The target is the molybdopterin synthase sulfur carrier subunit from Alphaproteobacteria.

Target sequence: MADILYFGRLSDVTGKDSEKLDIPAAITDTAALRRWLDEEKSADGAFLDKSVRLAINNEIVVDPHPVSRSDEIAFMPPVGGG

Starting antibody Fv, numbered sequentially along each chain: VH: EVKLHQSGAELVNPGASVKISCKAPGYSYTSPITEWVKQRPGHGLEWIGEINTKKDKINYNEKFKDKATFTADTSSNTAYMQLSSLTSDDSAVYYCAKDYGVYWGQGTTVTVSS VL: DIELTQSPSSMYASLGERVTITCKASQDIDNRLNWFQQKPGKSPKTLIYHADYLNDGVPSRFSGSGSGQDYSLIISSLEFEDMGIYYCLQLREKPYTFGGGTKLELK

Here is the predicted structure of the unmutated complex.
């Protein structure tokens, strides 16, 4: 199972700061992951906003980037300003 | 590369019904939402509606709610659209799409003879 | 219903030219806009989704930009295989709607 961390406004969108999810085996990169999570959480595009940065196992990545079902994946919108 | 496979071309009489299938590959994940689109020469593209098999929700474009009926078989990753009471205005190419419109089927040509 | 107005409706361009096609929505669609290409007798091929995501397998010469009501598809250096019709599609509000298309022809 992957560990998914939701920062900033994404914790409000999902109602969680983190969770463990079984990512489908067909979801192999971050671009596909964003689409899958957006649909899974009914997030209305919040995960597709490119200002939301991703970190895989504490390394910031750029779409598309490989993901695996055991990764720690952090979704980090811009924080700070209101 | 994900490809949606649609059923073959149909030549039908006015007043008949047809059922178009759209199969997603079982080895690749796609969204539980299937979109259906109509394309006629000179009329552009029109969204017919969608079926969400995860939320058990169907949304029809009001123009097509008495024309189209959506069903799905999740065990086979297949969505269906039935078109009823066919007229010449229903002659078109019909497409399915999935995953925020990222994947398209190859199209199904329906020809309603007069 | 959200109306999408594409410009131009058709154009001629030379190989290697930078091409820009625009799509204006009748209201804010918050980047829920796709661009797809269709060649005669072929199915649509999505190039860009969510305004600026490059679809897998699409050459990097394609890009999308814009926000709110105003969106653009850009081909940085036109190639012969880029001839066809380009459409925008909004996925913000149902019924989902399409632009009228832009036919791109070699000069």
């Amino acid at each position: 199972m992957a560990d998914i961390l939701y920062f900033g406004r994404l914790s409000d969108v999902t109602g969680k700061d983190s969770e463990k999810l079984d990512i489908p085996a067909a979801i192999t990169d971050t671009a596909a992951l964003r689409r899958w999570l957006d649909e899974e959480k009914s997030a209305d595009g919040a995960f597709l906003d490119k200002s939301v940065r991703l970190a895989i196992n504490n390394e910031i990545v750029v779409d598309p980037h490989p993901v695996s079902r055991s990764d720690e994946i952090a979704f980090m919108p811009p924080v700070g300003g209101g | 590369e994900v490809k949606l496979h649609q059923s073959g071309a149909e030549l039908v009489n006015p007043g008949a019904s047809v059922k178009i299938s759209c199969k997603a590959p079982g080895y690749s994940y796609t969204s539980p939402i299937t979109e259906w689109v109509k394309q006629r020469p000179g009329h552009g593209l029109e969204w017919i509606g969608e079926i969400n098999t995860k939320k058990d929700k169907i949304n029809y474009n009001e123009k097509f709610k008495d024309k189209a009926t959506f069903t799905a078989d999740t065990s086979s990753n297949t969505a269906y659209m039935q078109l009823s009471s066919l007229t010449s205005d229903d002659s078109a190419v019909y497409y399915c799409a999935k995953d925020y419109g990222v994947y398209w089927g190859q199209g199904t040509t329906v020809t309603v003879s007069s | 219903d959200i109306e999408l107005t594409q410009s131009p409706s058709s154009m001629y361009a030379s190989l290697g030219e930078r091409v820009t096609i625009t799509c204006k929505a009748s209201q804010d669609i918050d980047n829920r806009l796709n661009w797809f290409q269709q060649k005669p007798g072929k199915s649509p091929k999505t190039l860009i989704y969510h305004a600026d995501y490059l679809n897998d397998g699409v050459p990097s010469r394609f890009s999308g930009s814009g926000s709110g009501q105003d969106y653009s598809l850009i081909i940085s250096s036109l190639e012969f295989e880029d001839m066809g019709i380009y459409y925008c599609l909004q996925l913000r509000e149902k019924p989902y709607t399409f632009g009228g298309g832009t036919k791109l022809e070699l000069k």

All structures and effects on binding described here come from computation rather than experiment.

## Variant 1

Light-chain R32->Q, in CDR-L1, is predicted to be strongly damaging. The parent's arginine hydrogen-bonds to the backbone of target D44, whereas the variant cannot be placed reliably on the target. Glutamine is shorter and uncharged, and may suit this acidic loop less well.

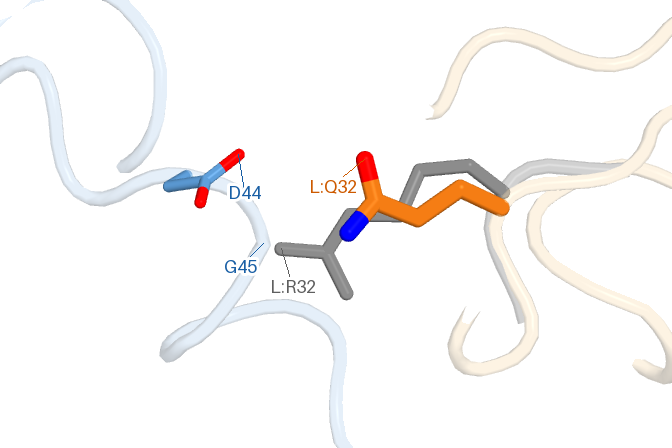
Light-chain R32->Q laid onto the parent's pose near target D44 and G45, with the old side chain gray, the new one orange and target residues blue. These views use one predicted model apiece and draw its polar contacts as dashes; the text counts only contacts that most of the models share.

## Variant 2

Heavy-chain Y100->A is predicted to be damaging. This CDR-H3 tyrosine lies against target R35, D38 and L48, and hydrogen-bonds to D38 and the E39 backbone. Alanine has neither ring nor hydroxyl, which probably explains why the modelled binding mode becomes uncertain.

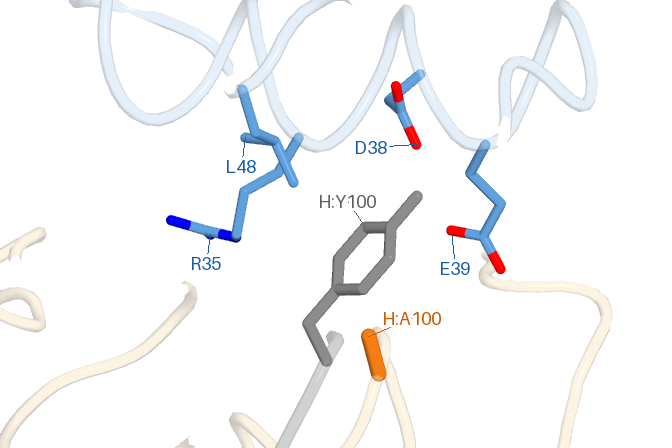
Heavy-chain Y100->A with target R35, D38, E39 and L48.

## Variant 3

In CDR-H1, heavy-chain Y29->R is also predicted to be damaging. The tyrosine covers a hydrophobic patch formed by target P24, I27 and W36. No dependable pose emerges with arginine, whose charge is presumably a poor match for that surface.

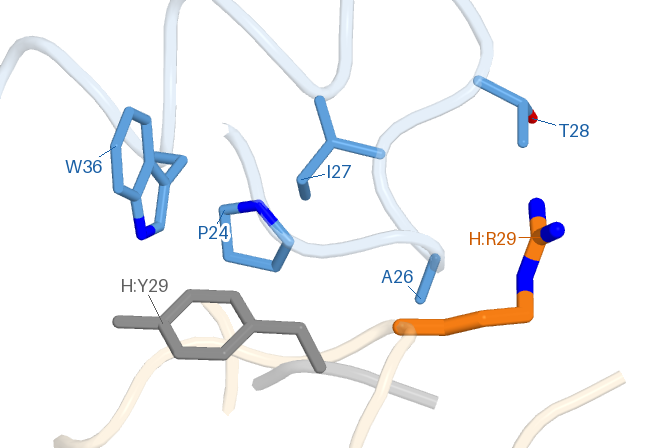
Heavy-chain Y29->R with target P24, I27 and W36.

## Variant 4

Together, heavy-chain S31->F and light-chain Y53->N are predicted to be advantageous. Where serine only grazed target E39, phenylalanine rests on target I27 and W36. Heavy-chain Y29 leaves the hydrophobic patch, and heavy-chain T30 now meets target P24 and I27.

In CDR-L2, asparagine retains the tyrosine's hydrogen bond to the target L48 backbone and its contact with K50, but gives up packing against R34 and L48. Better coverage of the patch could explain the gain, although this variant cannot separate the two changes. Both pass into the new parent.

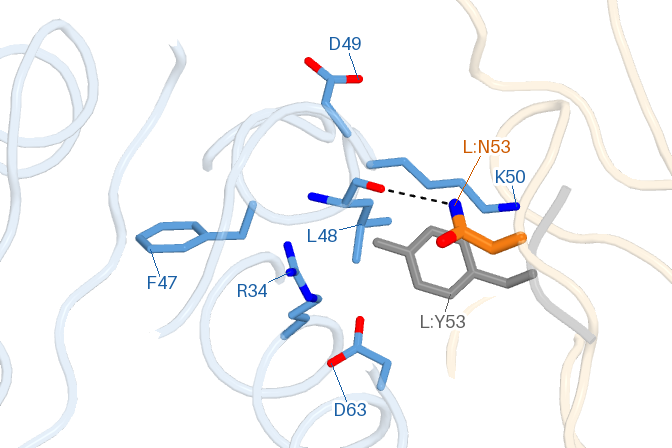
Light-chain Y53->N with target R34, L48 and K50.

## Variant 5

Light-chain H50->Q is predicted to be severely damaging. The CDR-L2 histidine sits against target G45, L48 and D49, hydrogen-bonding to the G45 backbone and to D49. Glutamine can also form hydrogen bonds, yet its placement on the target is unresolved, suggesting that the ring's shape and bonding geometry matter.

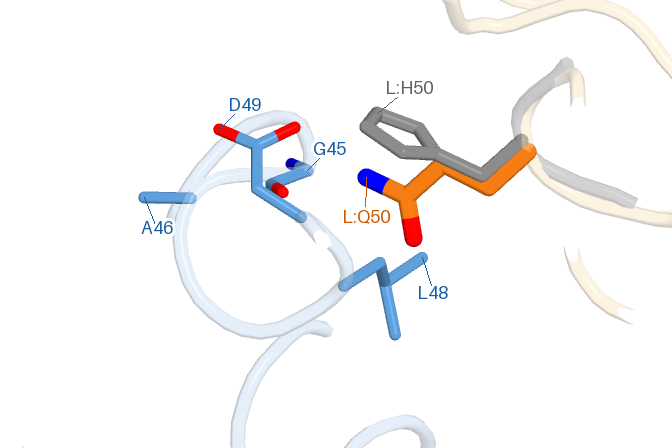
Light-chain H50->Q laid onto the parent's pose near target G45, L48 and D49.

## Variant 6

Combining heavy-chain F31->Y with light-chain Y49->D is predicted to be highly damaging. In the parent, the phenylalanine contacts target I27 and W36, while the framework tyrosine lies along target R35 and hydrogen-bonds to it. The variant has no trustworthy pose. Either the added hydroxyl at the hydrophobic patch or the missing ring beside R35 could be responsible.

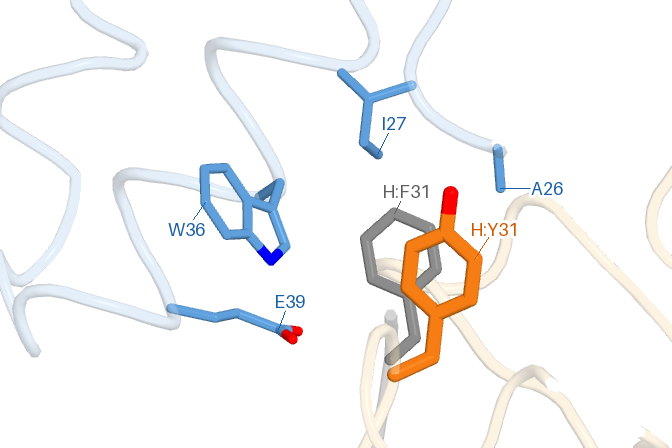
Heavy-chain F31->Y with target I27, W36 and E39.

## Variant 7

Heavy-chain D99->S, in CDR-H3, is predicted to be advantageous. A salt bridge and packing with target R35 give way to a hydrogen bond to the same arginine. Elsewhere, heavy-chain K54 gains contact with target E40, light-chain R32 shifts its packing from target D44 to G45, and heavy-chain Y100 loses its bond to the target E39 backbone.

Serine may engage R35 without the cost of burying a negative charge near a helix that also carries D38, E39 and E40. This variant becomes the parent.

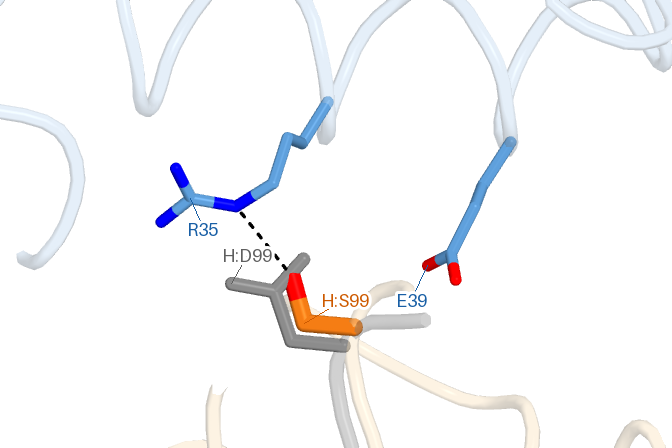
Heavy-chain D99->S with target R35 and E39.

## Variant 8

The heavy-chain pair F31->S and S99->L is predicted to be damaging. S31 hydrogen-bonds to target E39 instead of covering I27 and W36, and L99 only brushes target R35 and E39, losing the bond to R35. The binder shifts: heavy-chain Y29 returns to the hydrophobic patch as heavy-chain T30 withdraws. Either change could contribute to the loss.

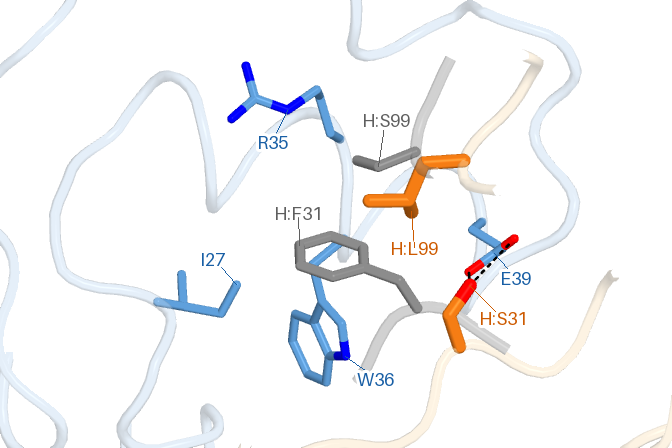
Heavy-chain F31->S and S99->L with target I27, R35, W36 and E39.

## Variant 9

Heavy-chain Y27->G with light-chain D52->K is predicted to be tolerated, with about the parent's performance. Glycine gives up the tyrosine's contact with target A26. The aspartate's packing and backbone hydrogen bond with target K50 dwindle to a glancing contact, and light-chain H50 disengages from target D49. These contacts appear dispensable, unless the two changes offset each other. The parent is retained.

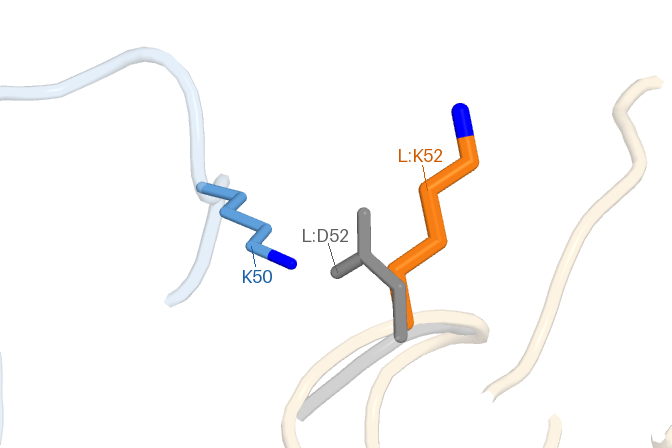
Light-chain D52->K with target K50.

## Variant 10

In CDR-H1, heavy-chain T30->V is predicted to be advantageous. Threonine contacts target P24, I27 and W36, while valine keeps P24 and I27, so added contacts do not explain the gain. Exchanging a hydroxyl for a methyl group probably suits this nonpolar surface better at nearly the same size. V30 is carried forward.

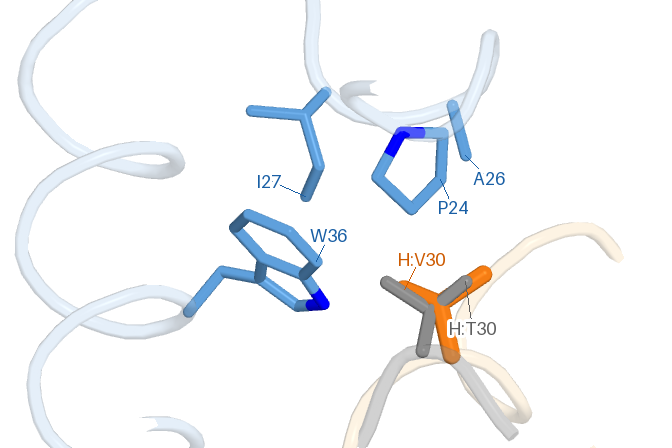
Heavy-chain T30->V with target P24, I27 and W36.

## Variant 11

Heavy-chain F31->K is predicted to be damaging. The phenylalanine now lies against target I27, R35 and W36, whereas lysine makes only a marginal contact with E39. Heavy-chain Y29 moves onto the patch, but heavy-chain V30 loses target P24, and the hydrogen bonds from heavy-chain K55 to target S42 and heavy-chain S99 to target R35 disappear. A flexible, charged side chain seems unable to replace the ring.

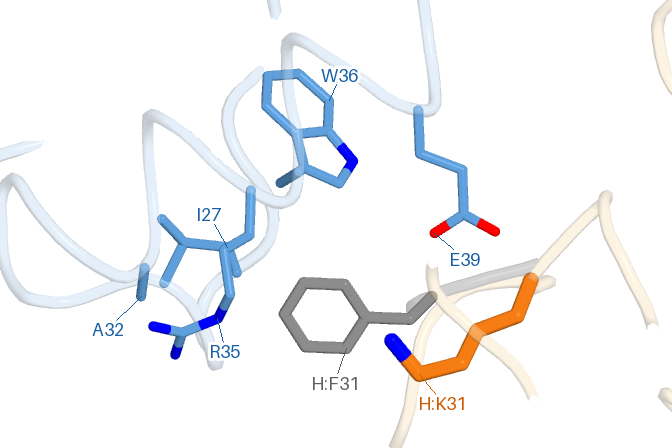
Heavy-chain F31->K with target I27, R35, W36 and E39.

## Variant 12

On its own, heavy-chain S99->L is predicted to be strongly damaging. Serine's hydrogen bond to target R35 is lost, leucine finds no consistent partner, and neighboring heavy-chain Y100 also loses its packing against R35. Taken with variants 7 and 8, this suggests that the position needs a small polar group able to engage the arginine.

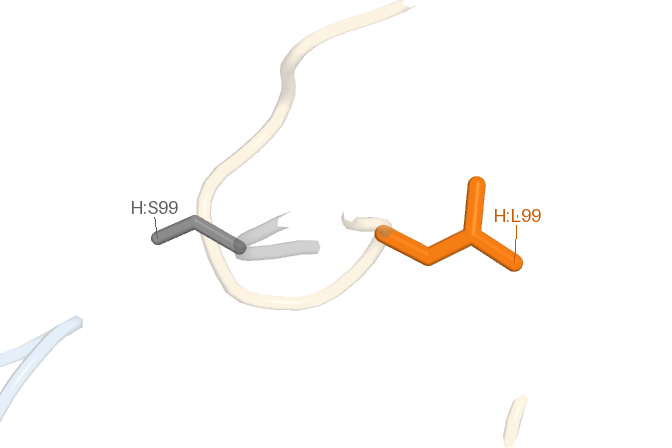
Heavy-chain S99->L, with the parent laid onto the new pose and no target residue close enough to be drawn.

## Variant 13

Made together, heavy-chain Y27->H and light-chain Y49->V are predicted to be damaging. Histidine preserves the contact with target A26. Valine forfeits the tyrosine's packing and hydrogen bond with target R35, and only skims L48. Light-chain position 49 is the likelier cause, consistent with variant 6, although it is not changed alone in either case.

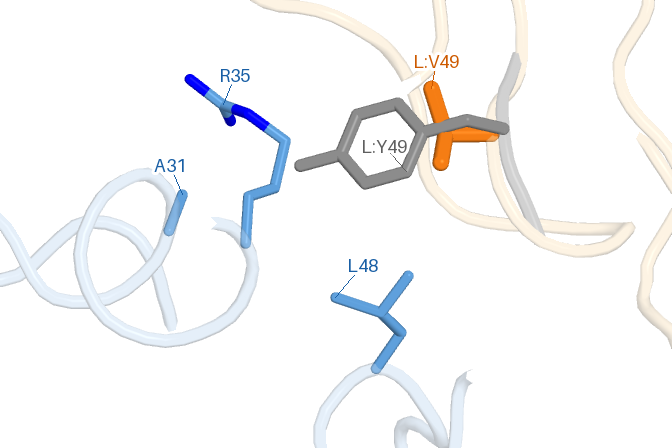
Light-chain Y49->V with target A31, R35 and L48.

## Variant 14

Heavy-chain P32->A, in CDR-H1, is predicted to be tolerated, with no clear gain or loss. Proline's packing against target E39 is replaced by a hydrogen bond from the alanine backbone. Removing proline frees a backbone NH, and the new bond may roughly balance the lost packing. The parent keeps P32.

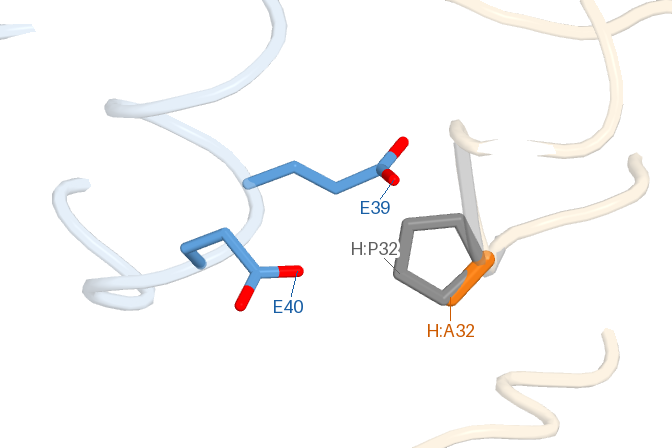
Heavy-chain P32->A with target E39 and E40.

## Variant 15

The single reversion heavy-chain F31->S is predicted to be damaging. Serine trades contact with target I27, R35 and W36 for a hydrogen bond to E39, and heavy-chain I33 loses its packing against E39. New contacts do not compensate, among them heavy-chain Y29 with target P24 and a salt bridge from light-chain R92 to target D44. This isolates the value of F31 in the current parent and suggests that it contributed to the gain in variant 4.

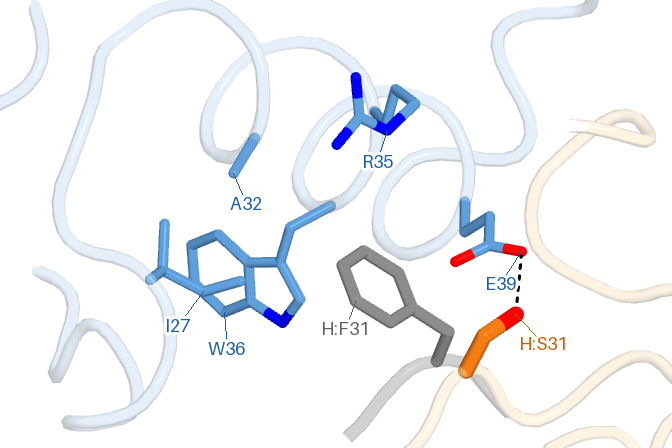
Heavy-chain F31->S with target I27, R35, W36 and E39.

## Variant 16

Jointly, heavy-chain S28->A and P32->I are predicted to be advantageous. Neither serine nor alanine at position 28 makes a lasting target contact. Isoleucine both rests against target E39, as proline does, and hydrogen-bonds to it through the backbone, as alanine does in variant 14. Heavy-chain K54 loses its packing against target E40 but has a salt bridge to it. The dual engagement of E39 is a plausible source of the gain, though an indirect effect of A28 cannot be excluded. Both changes are kept.

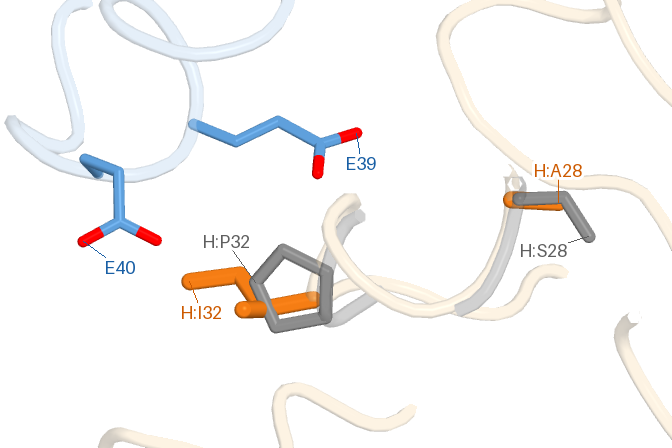
Heavy-chain P32->I and S28->A with target E39 and E40.

## Final design

Variant 16 is the best design overall, with a confidently modelled interface and a large predicted advantage over the start. It carries heavy-chain S28->A, T30->V, S31->F, P32->I and D99->S, and light-chain Y53->N.

Final sequence: VH: EVKLHQSGAELVNPGASVKISCKAPGYAYVFIITEWVKQRPGHGLEWIGEINTKKDKINYNEKFKDKATFTADTSSNTAYMQLSSLTSDDSAVYYCAKSYGVYWGQGTTVTVSS VL: DIELTQSPSSMYASLGERVTITCKASQDIDNRLNWFQQKPGKSPKTLIYHADNLNDGVPSRFSGSGSGQDYSLIISSLEFEDMGIYYCLQLREKPYTFGGGTKLELK

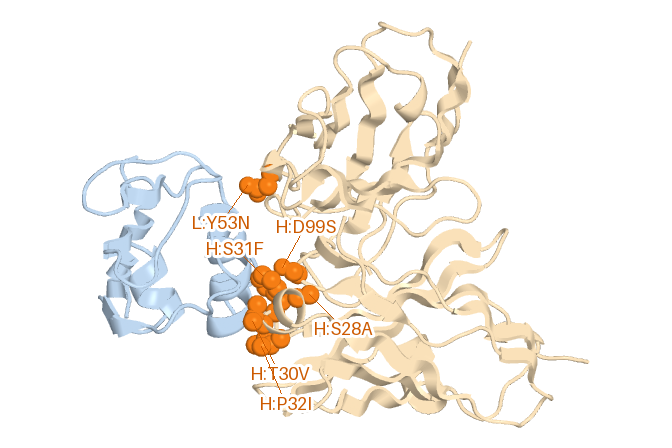
The final complex, with the target pale blue, the binder pale orange and side chains that differ from the start as orange spheres.

## What the target wants from a binder

The predictions favor nonpolar coverage of target P24, I27 and W36, with valine at heavy-chain position 30 and phenylalanine at 31. Serine or lysine at 31 is disfavored, as is arginine at 29 in the starting design. Beside target E39, heavy-chain position 32 appears best served by a hydrophobic side chain with a free backbone NH.

Around target R35, they favor a small, neutral hydrogen-bonding residue at heavy-chain position 99, where serine outperforms both aspartate and leucine. Tyrosine is preferred at heavy-chain position 100, where it also bonds to target D38, and probably at light-chain position 49.

Along the target stretch from D44 to D49, the predictions favor keeping light-chain R32 and H50, since glutamine is a poor substitute for either. Heavy-chain position 27 and light-chain positions 52 and 53 look more permissive, although that evidence comes only from paired changes.